# Designing a minibinder for a Sphingomonas heme-binding protein

The target is a heme-binding protein from Sphingomonas.

Target sequence: MPLPSCAGSRSKPKQGSIRYDRFGRHDVTLTLAEAQAMAAAVQDAATTRALQPLAIVVLDAGSHDLVVLRSERAGFYRVEIARAKATSCLGMGLDGAELADRAKAAPAFYAALAATMSGGMLPMPGGVLLRDATGMVVGAVGVSGDTGANDDLAIRDGLTAVRQTS

Starting binder sequence: SGLNFFLIQFSVLYKAGAFDNIEELRKYLDEDFIKKIEEMVEIYKKLEALGYKDAEMSDAEQEAVLAKMSPEDREKLEKLMEEMLS

Backbone model:
């Protein structure tokens, strides 16, 4: 076993994990480069579809911003809406289109969730979970600026372009 | 968070029917919070009458509607938001 400096300790306490991965497990995280590629693909799809100016937010699995893109003509609040869509997906483990359907089926419950969830609950299309090859959630992307349905289509096209399907 | 985001979130839940049956809310929320929701529904209906449509309005359209509110209604809305987010 090579790395004796650690005697099996690989993780850096303050940056990543406190006591992790002396076993050499691969850390499956969404990289900045992958998040940038995703955001660019969504923007390209939006351009192809002639959508209204968008804000695009890509979050890691901990709901931290990796990429925030705003078309200079998109409104200021569109970034906050895009982030809330992605956060809602991570918080519930569901894509925004499914959240929207569930909110229609149990609206009082989703109002209660909105009252208690940090970062807000925004159960609408335009948020999609990002998964690795094993199906594990590694992040989420949120989009705002056109209709929720069109925001969602831009994400779906972007996913196809970057080939990050489950 | 800001007033515009608060209204967008409220609008999404309102359009989903979250406030159509106040008795269902009592399963999850206390009476003081439900009273604030009822006050918000009253203000939201005034906003609809002024032209507020939904969460997909542009930021400029939303600001234009907010600018039409009476100072009294605007102050009440902001107070409700602060109380509900606290």
């Amino acid at each position: 076993m090579p790395l004796p400096s650690c005697a099996g300790s690989r993780s850096k306490p303050k940056q990543g994990s406190i006591r992790y991965d002396r076993f050499g497990r691969h850390d499956v995280t969404l990289t900045l480069a992958e998040a940038q590629a995703m955001a660019a693909a969504v923007q390209d799809a939006a351009t192809t579809r002639a959508l209204q100016p968008l804000a695009i937010v890509v979050l890691d699995a901990g709901s931290h911003d990796l990429v925030v893109l705003r078309s200079e003509r998109a409104g200021f609040y569109r970034v906050e809406i895009a982030r809330a869509k992605a956060t809602s997906c991570l918080g519930m483990g569901l894509d925004g289109a499914e959240l929207a359907d569930r909110a229609k089926a149990a609206p009082a419950f989703y109002a209660a969730l909105a009252a208690t969830m940090s970062g807000g609950m925004l159960p609408m299309p335009g948020g999609v979970l990002l998964r690795d090859a094993t199906g594990m959630v590694v992040g989420a992307v949120g989009v705002s600026g056109d209709t929720g349905a069109n925001d969602d289509l831009a994400i779906r096209d972007g996913l196809t372009a970057v080939r990050q399907t489950s | 968070s800001g007033l515009n985001f608060f209204l967008i979130q409220f609008s999404v839940l309102y359009k989903a029917g979250a406030f159509d049956n106040i008795e269902e809310l009592r399963k999850y929320l206390d009476e003081d919070f439900i009273k604030k929701i009822e006050e918000m529904v009253e203000i939201y209906k005034k906003l609809e009458a002024l032209g507020y449509k939904d969460a997909e309005m542009s930021d400029a359209e939303q600001e234009a509607v907010l600018a039409k509110m009476s100072p009294e209604d605007r102050e009440k809305l902001e107070k409700l938001m602060e109380e509900m987010l606290s």

Every structure and binding outcome described here is a computational prediction, with nothing measured.

## Helix 1 and the loop after it

What does F5L do in the binder's first helix?

Result: Predicted affinity rises. Phenylalanine lies against the target's E80, I81 and A84, and leucine keeps I81 and A84. Meanwhile the binder's Q9, A55 and E63 gain contacts, though its A16 leaves target A103. The smaller side chain may let the binder settle more comfortably. F5L is carried forward.

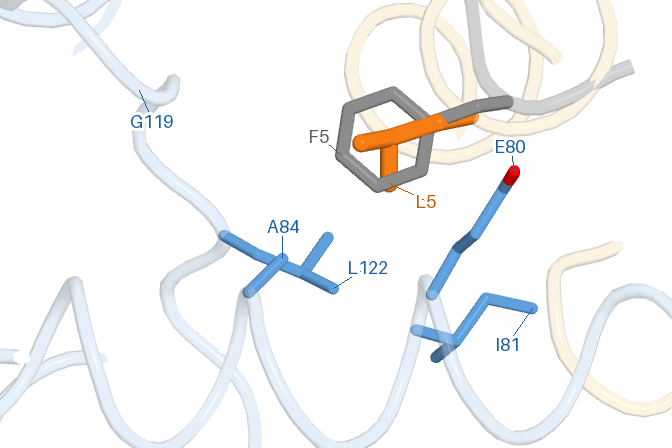
F5L near target E80, I81 and A84, with the old side chain gray, the new one orange and target residues blue. Here and below, any dashes link polar atoms that lie close in one sampled model; the text counts only contacts that most of the models share.

How does A18W fare in the following loop?

Result: Predicted affinity falls sharply. Alanine rests against the target's P107, but with tryptophan the binder cannot be placed reliably. The site probably lacks room for so large a ring.

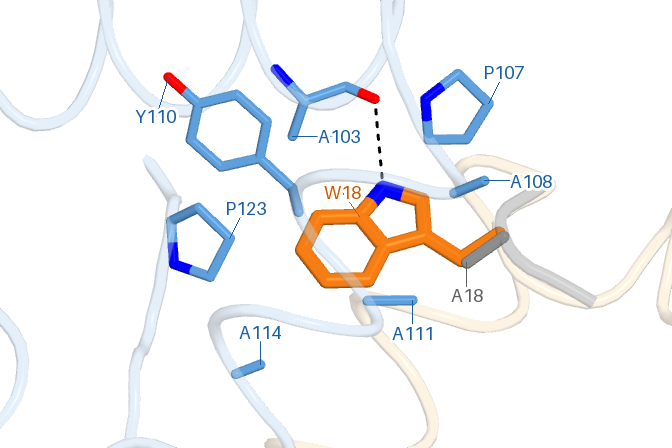
A18W with target P107, A108 and A111.

## Around the target's Y77 and A111

What happens with E63Q in helix 4?

Result: The edit is predicted to be harmless, with no gain, and is not kept. Glutamate hydrogen-bonds to the target's Y77, whereas glutamine simply leans on F76 and Y77. The binder's M57 also loses its backbone bond to target R78. The charge at 63 seems dispensable.

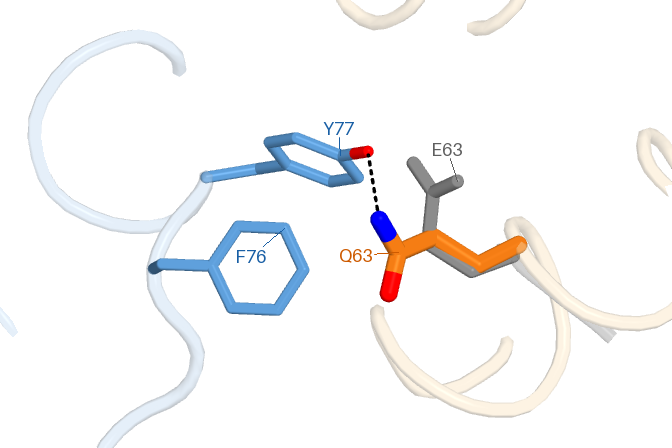
E63Q with target F76 and Y77.

What about L13P in helix 1 together with S58V in a loop?

Result: This pair is predicted to be very harmful. Leucine 13 covers the target's Y110 and A111, while proline reaches only A111. Position 58 has no lasting contact either way, and hydrogen bonds around target Y77 rearrange. Proline disrupts helices, making it the likelier cause, but this variant cannot separate the edits.

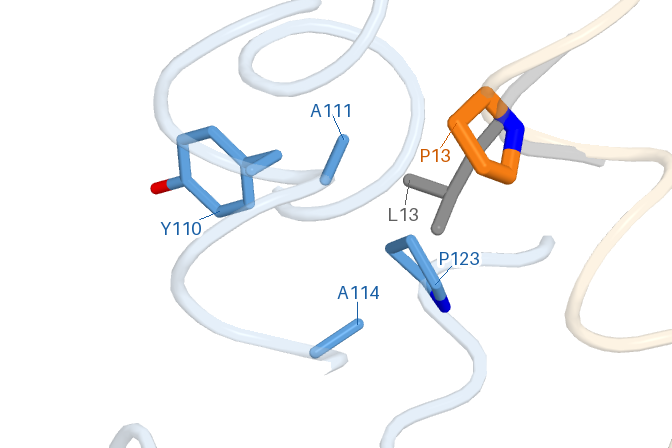
L13P with target Y110 and A111.

Does D59Q in helix 4 change anything?

Result: Predicted affinity falls. Aspartate forms a salt bridge with the target's R78 and hydrogen-bonds to the backbone of F76 and Y77. Glutamine stays against this patch but, of those bonds, keeps only the one to F76. A short, negatively charged side chain appears to suit the backbone and arginine better.

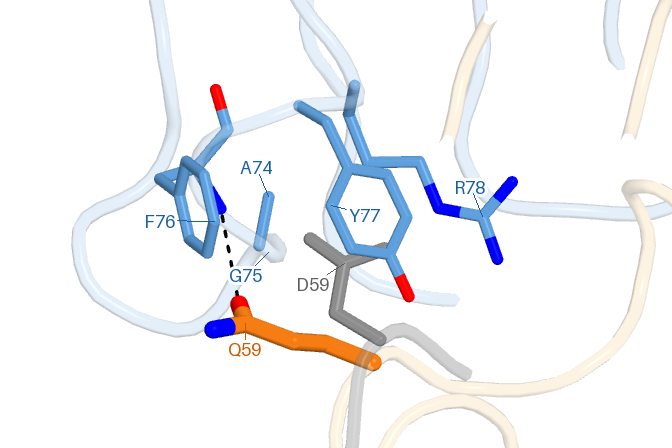
D59Q with target F76, Y77 and R78.

How do the loop edit G17L and the helix 2 edit Y28F fare together?

Result: The model shows a steep fall in affinity. Beforehand, glycine 17 grazes the target's P107 and tyrosine 28 lies across A108, F109 and A112. The variant has no dependable binding position. The loop may need glycine's flexibility, or the tyrosine hydroxyl may matter.

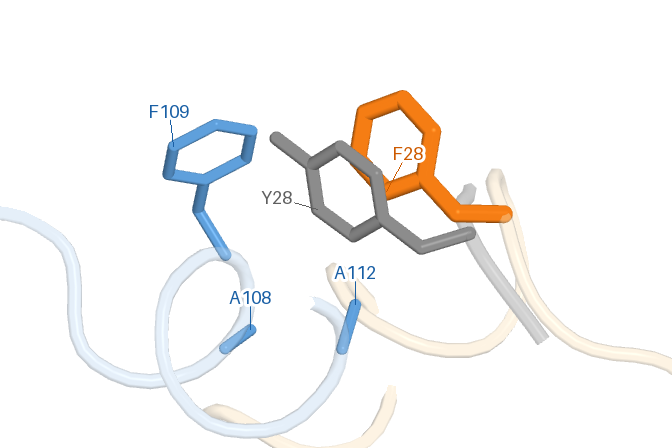
Y28F with target A108, F109 and A112, the variant laid onto the earlier design's pose.

What does L13A do?

Result: It is predicted to be harmful. Alanine gives up the target's Y110 and only brushes A111, and the binder's Q9 loses its packing and hydrogen bond with target M121. Leucine's nonpolar bulk probably both fills this patch and steadies the helix against the target.

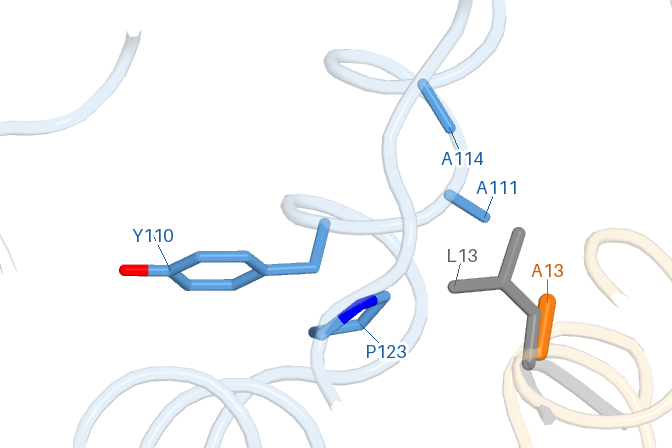
L13A with target Y110 and A111.

What follows from the loop edit A55P combined with D59M?

Result: Predicted affinity drops a long way. Alanine 55 touches the target's M124 and bonds to R78 through its backbone, while proline merely skims R78. Methionine 59 stays against G75 and Y77 but forms none of aspartate's polar bonds. That loss fits the D59Q outcome, although proline may share the blame.

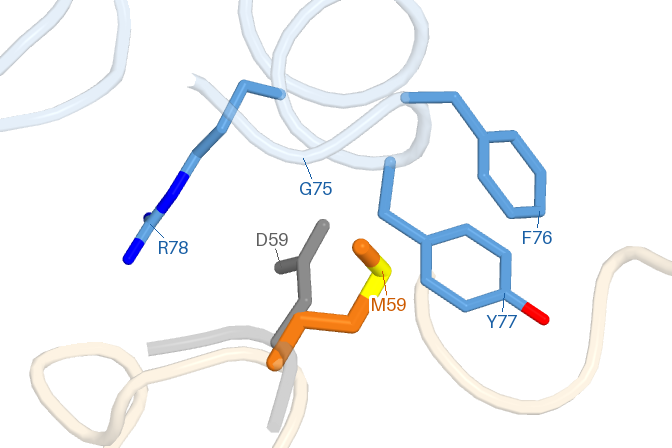
D59M with target G75, Y77 and R78.

## The binder's loops and helix 1

What do F19Y, in the loop after helix 1, and L85M, near the C-terminus, do together?

Result: The pair is predicted to be helpful. Tyrosine rests on the target's A111 just as phenylalanine does, and neither residue at 85 holds a steady contact. The contacts do not explain the gain, and neither edit can be credited alone. Both join F5L in the best design so far.

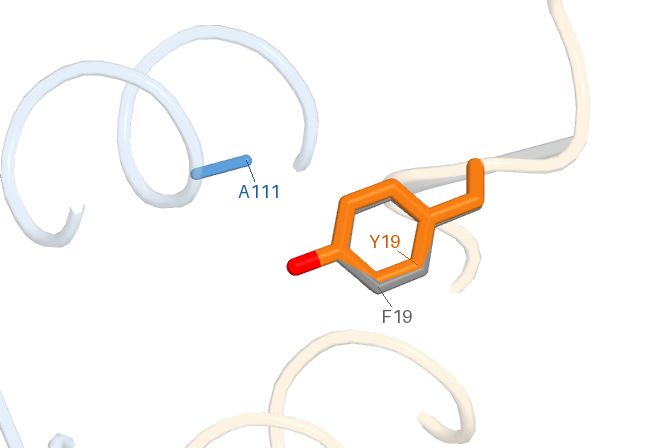
F19Y with target A111.

How does A18D fare?

Result: A large loss of affinity is predicted. Aspartate keeps the target's P107 and also reaches A111, but the binder's L13 loses A111, and its Q9 and E56 lose contacts too. A larger, charged group probably sits poorly on this nonpolar surface.

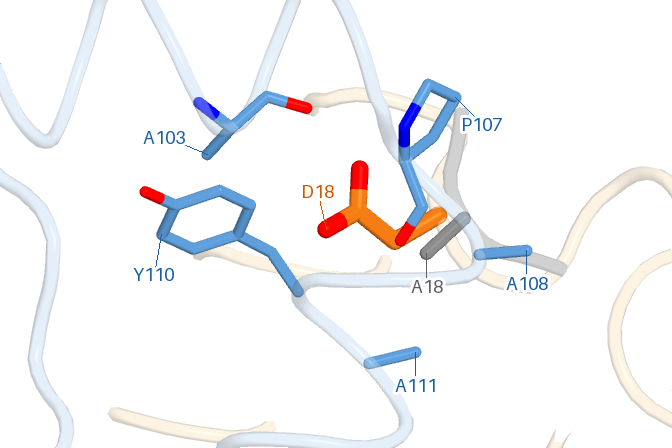
A18D with target P107 and A111.

What happens when L13V is paired with L29A, in the loop after helix 2?

Result: Predicted affinity falls heavily. Valine still meets the target's Y110 and A111, but alanine 29 loses leucine's hold on A112. The binder's Q9 no longer touches target A114 or bonds to M121. Shortening both leucines plausibly loosens the nonpolar face, though each edit's share is unknown.

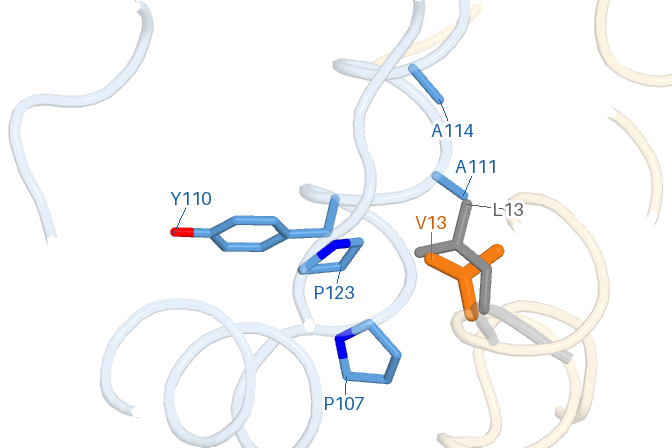
L13V with target Y110, A111 and A114.

And L5Y together with L13V?

Result: The combination is predicted to be strongly harmful. Leucine 5 now rests on the target's E80 and A84, and tyrosine adds I81 and a hydrogen bond to the G119 backbone. However, valine 13 misses Y110, and the binder's Q9 trades target A114 and M121 for L122. Either edit could be shifting the helix, so new contacts need not mean a better fit.

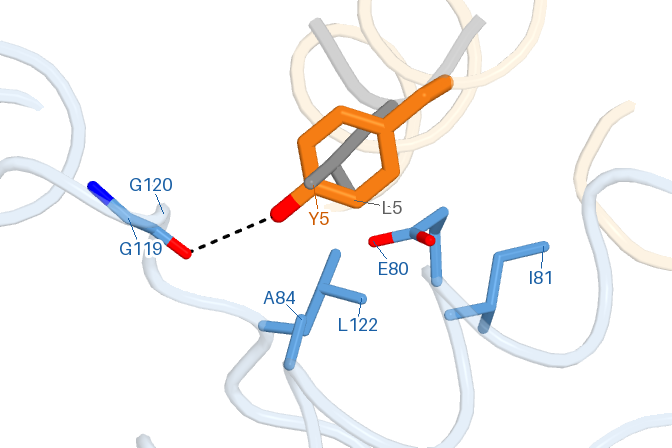
L5Y with target E80, I81, A84 and G119.

What does Y19L do?

Result: Computed affinity falls steeply. Tyrosine lies against the target's A111, but with leucine the model finds no convincing complex. Since phenylalanine also supports a complex, an aromatic ring seems important here, perhaps to shape the loop.

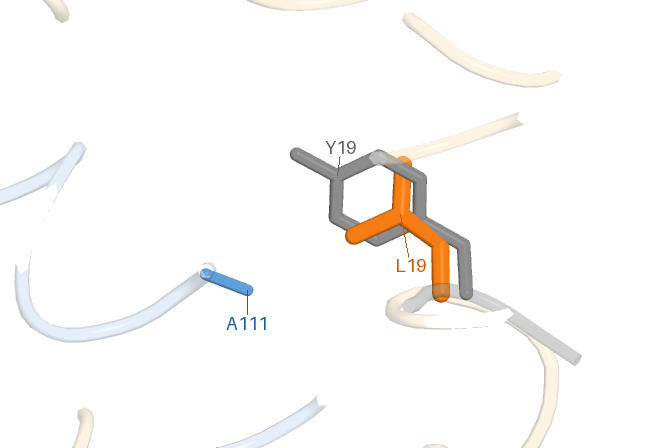
Y19L with target A111.

What about A18M?

Result: This edit is predicted to be very harmful. In place of alanine's contact with the target's P107, the whole binding arrangement becomes uncertain. Methionine is flexible and nonpolar, so the trouble is probably its size.

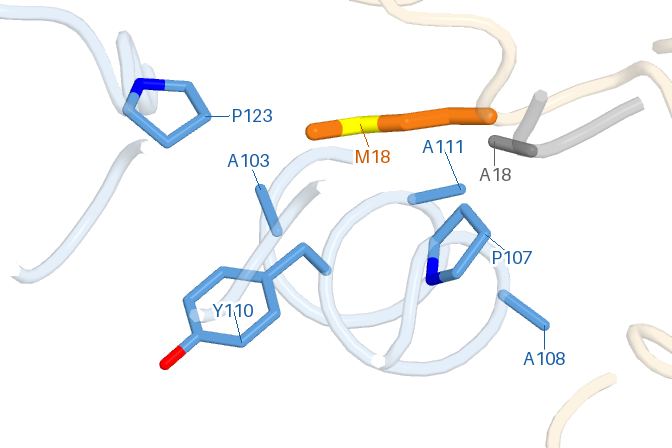
A18M with target P107, A108 and A111.

How do V12S in helix 1 and L29M fare together?

Result: Predicted affinity falls. Serine keeps valine's contact with the target's P123, and methionine extends from A112 to A111 as well, while the binder's Q9 stops packing against target M121. A polar serine may suit the proline ring less well, but either edit could be responsible.

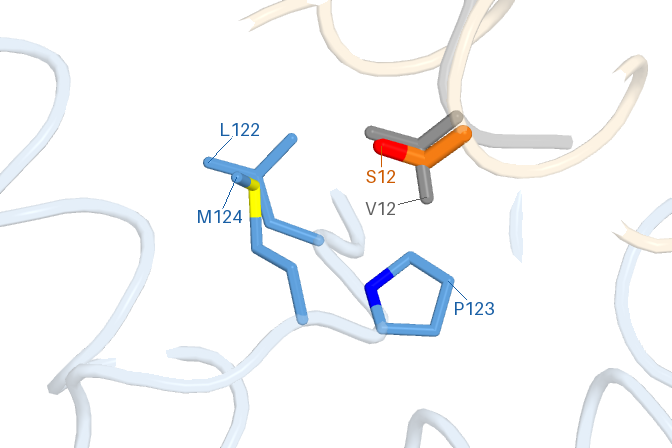
V12S with target L122, P123 and M124.

What does I8L do in helix 1?

Result: Predicted affinity is about unchanged, and I8 stays. Leucine keeps the target's I81 and L122 and adds M124, while the binder's E56 and E63 each give up an interaction. This nonpolar patch seems to accept either isomer.

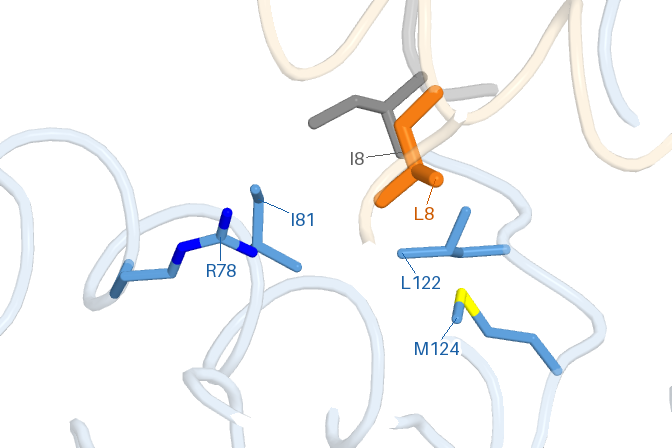
I8L with target I81, L122 and M124.

What happens with A18Y?

Result: The predicted fall in affinity is large. Alanine fits against the target's P107, whereas tyrosine leaves the binder without a trustworthy placement. As with tryptophan, methionine and aspartate, the side chain probably outgrows the space.

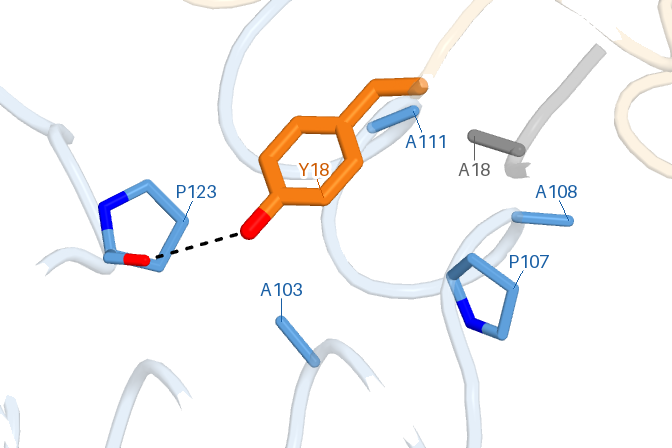
A18Y with target A103, P107 and A111.

## The whole interface

The best design overall carries F5L, F19Y and L85M. It is predicted to bind far better than the starting design, and its interface is modelled with confidence.

Final binder sequence: SGLNLFLIQFSVLYKAGAYDNIEELRKYLDEDFIKKIEEMVEIYKKLEALGYKDAEMSDAEQEAVLAKMSPEDREKLEKLMEEMMS

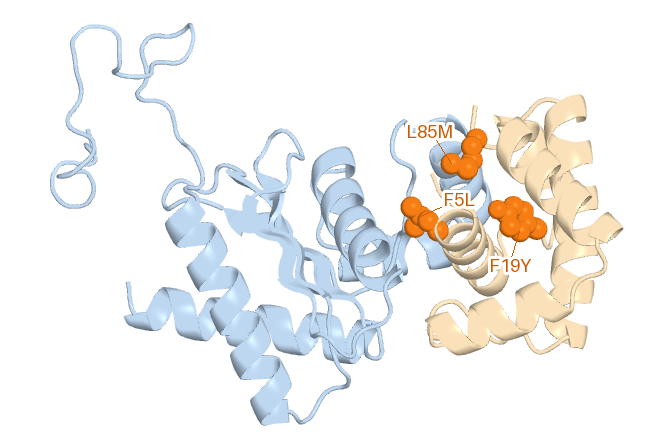
The final complex, with the target pale blue, the binder pale orange and side chains that differ from the start as orange spheres.

The predictions favor a largely nonpolar binder face with well-matched side chain sizes. In helix 1, that means leucine at 5 against the target's E80 and A84, isoleucine or leucine at 8 against I81 and L122, and leucine at 13 against Y110 and A111. In the next loop, they favor alanine at 18 against the target's P107 and an aromatic ring at 19 against A111.

The binder's V12, L25, Y28, L29 and F33 complete this face, though none was edited alone. Its Q9 hydrogen-bonds to the target's M121 backbone, and contact with M121 weakens in several poorer variants.

At the polar end, the predictions favor aspartate at binder position 59, pairing with the target's R78 and the backbone of F76 and Y77. The binder's N4 and E63 also bond to target Y77, although 63 accepts glutamine.

They argue against anything larger than alanine at 18, a shorter side chain or proline at 13, loss of the ring at 19, and loss of the negative charge at 59.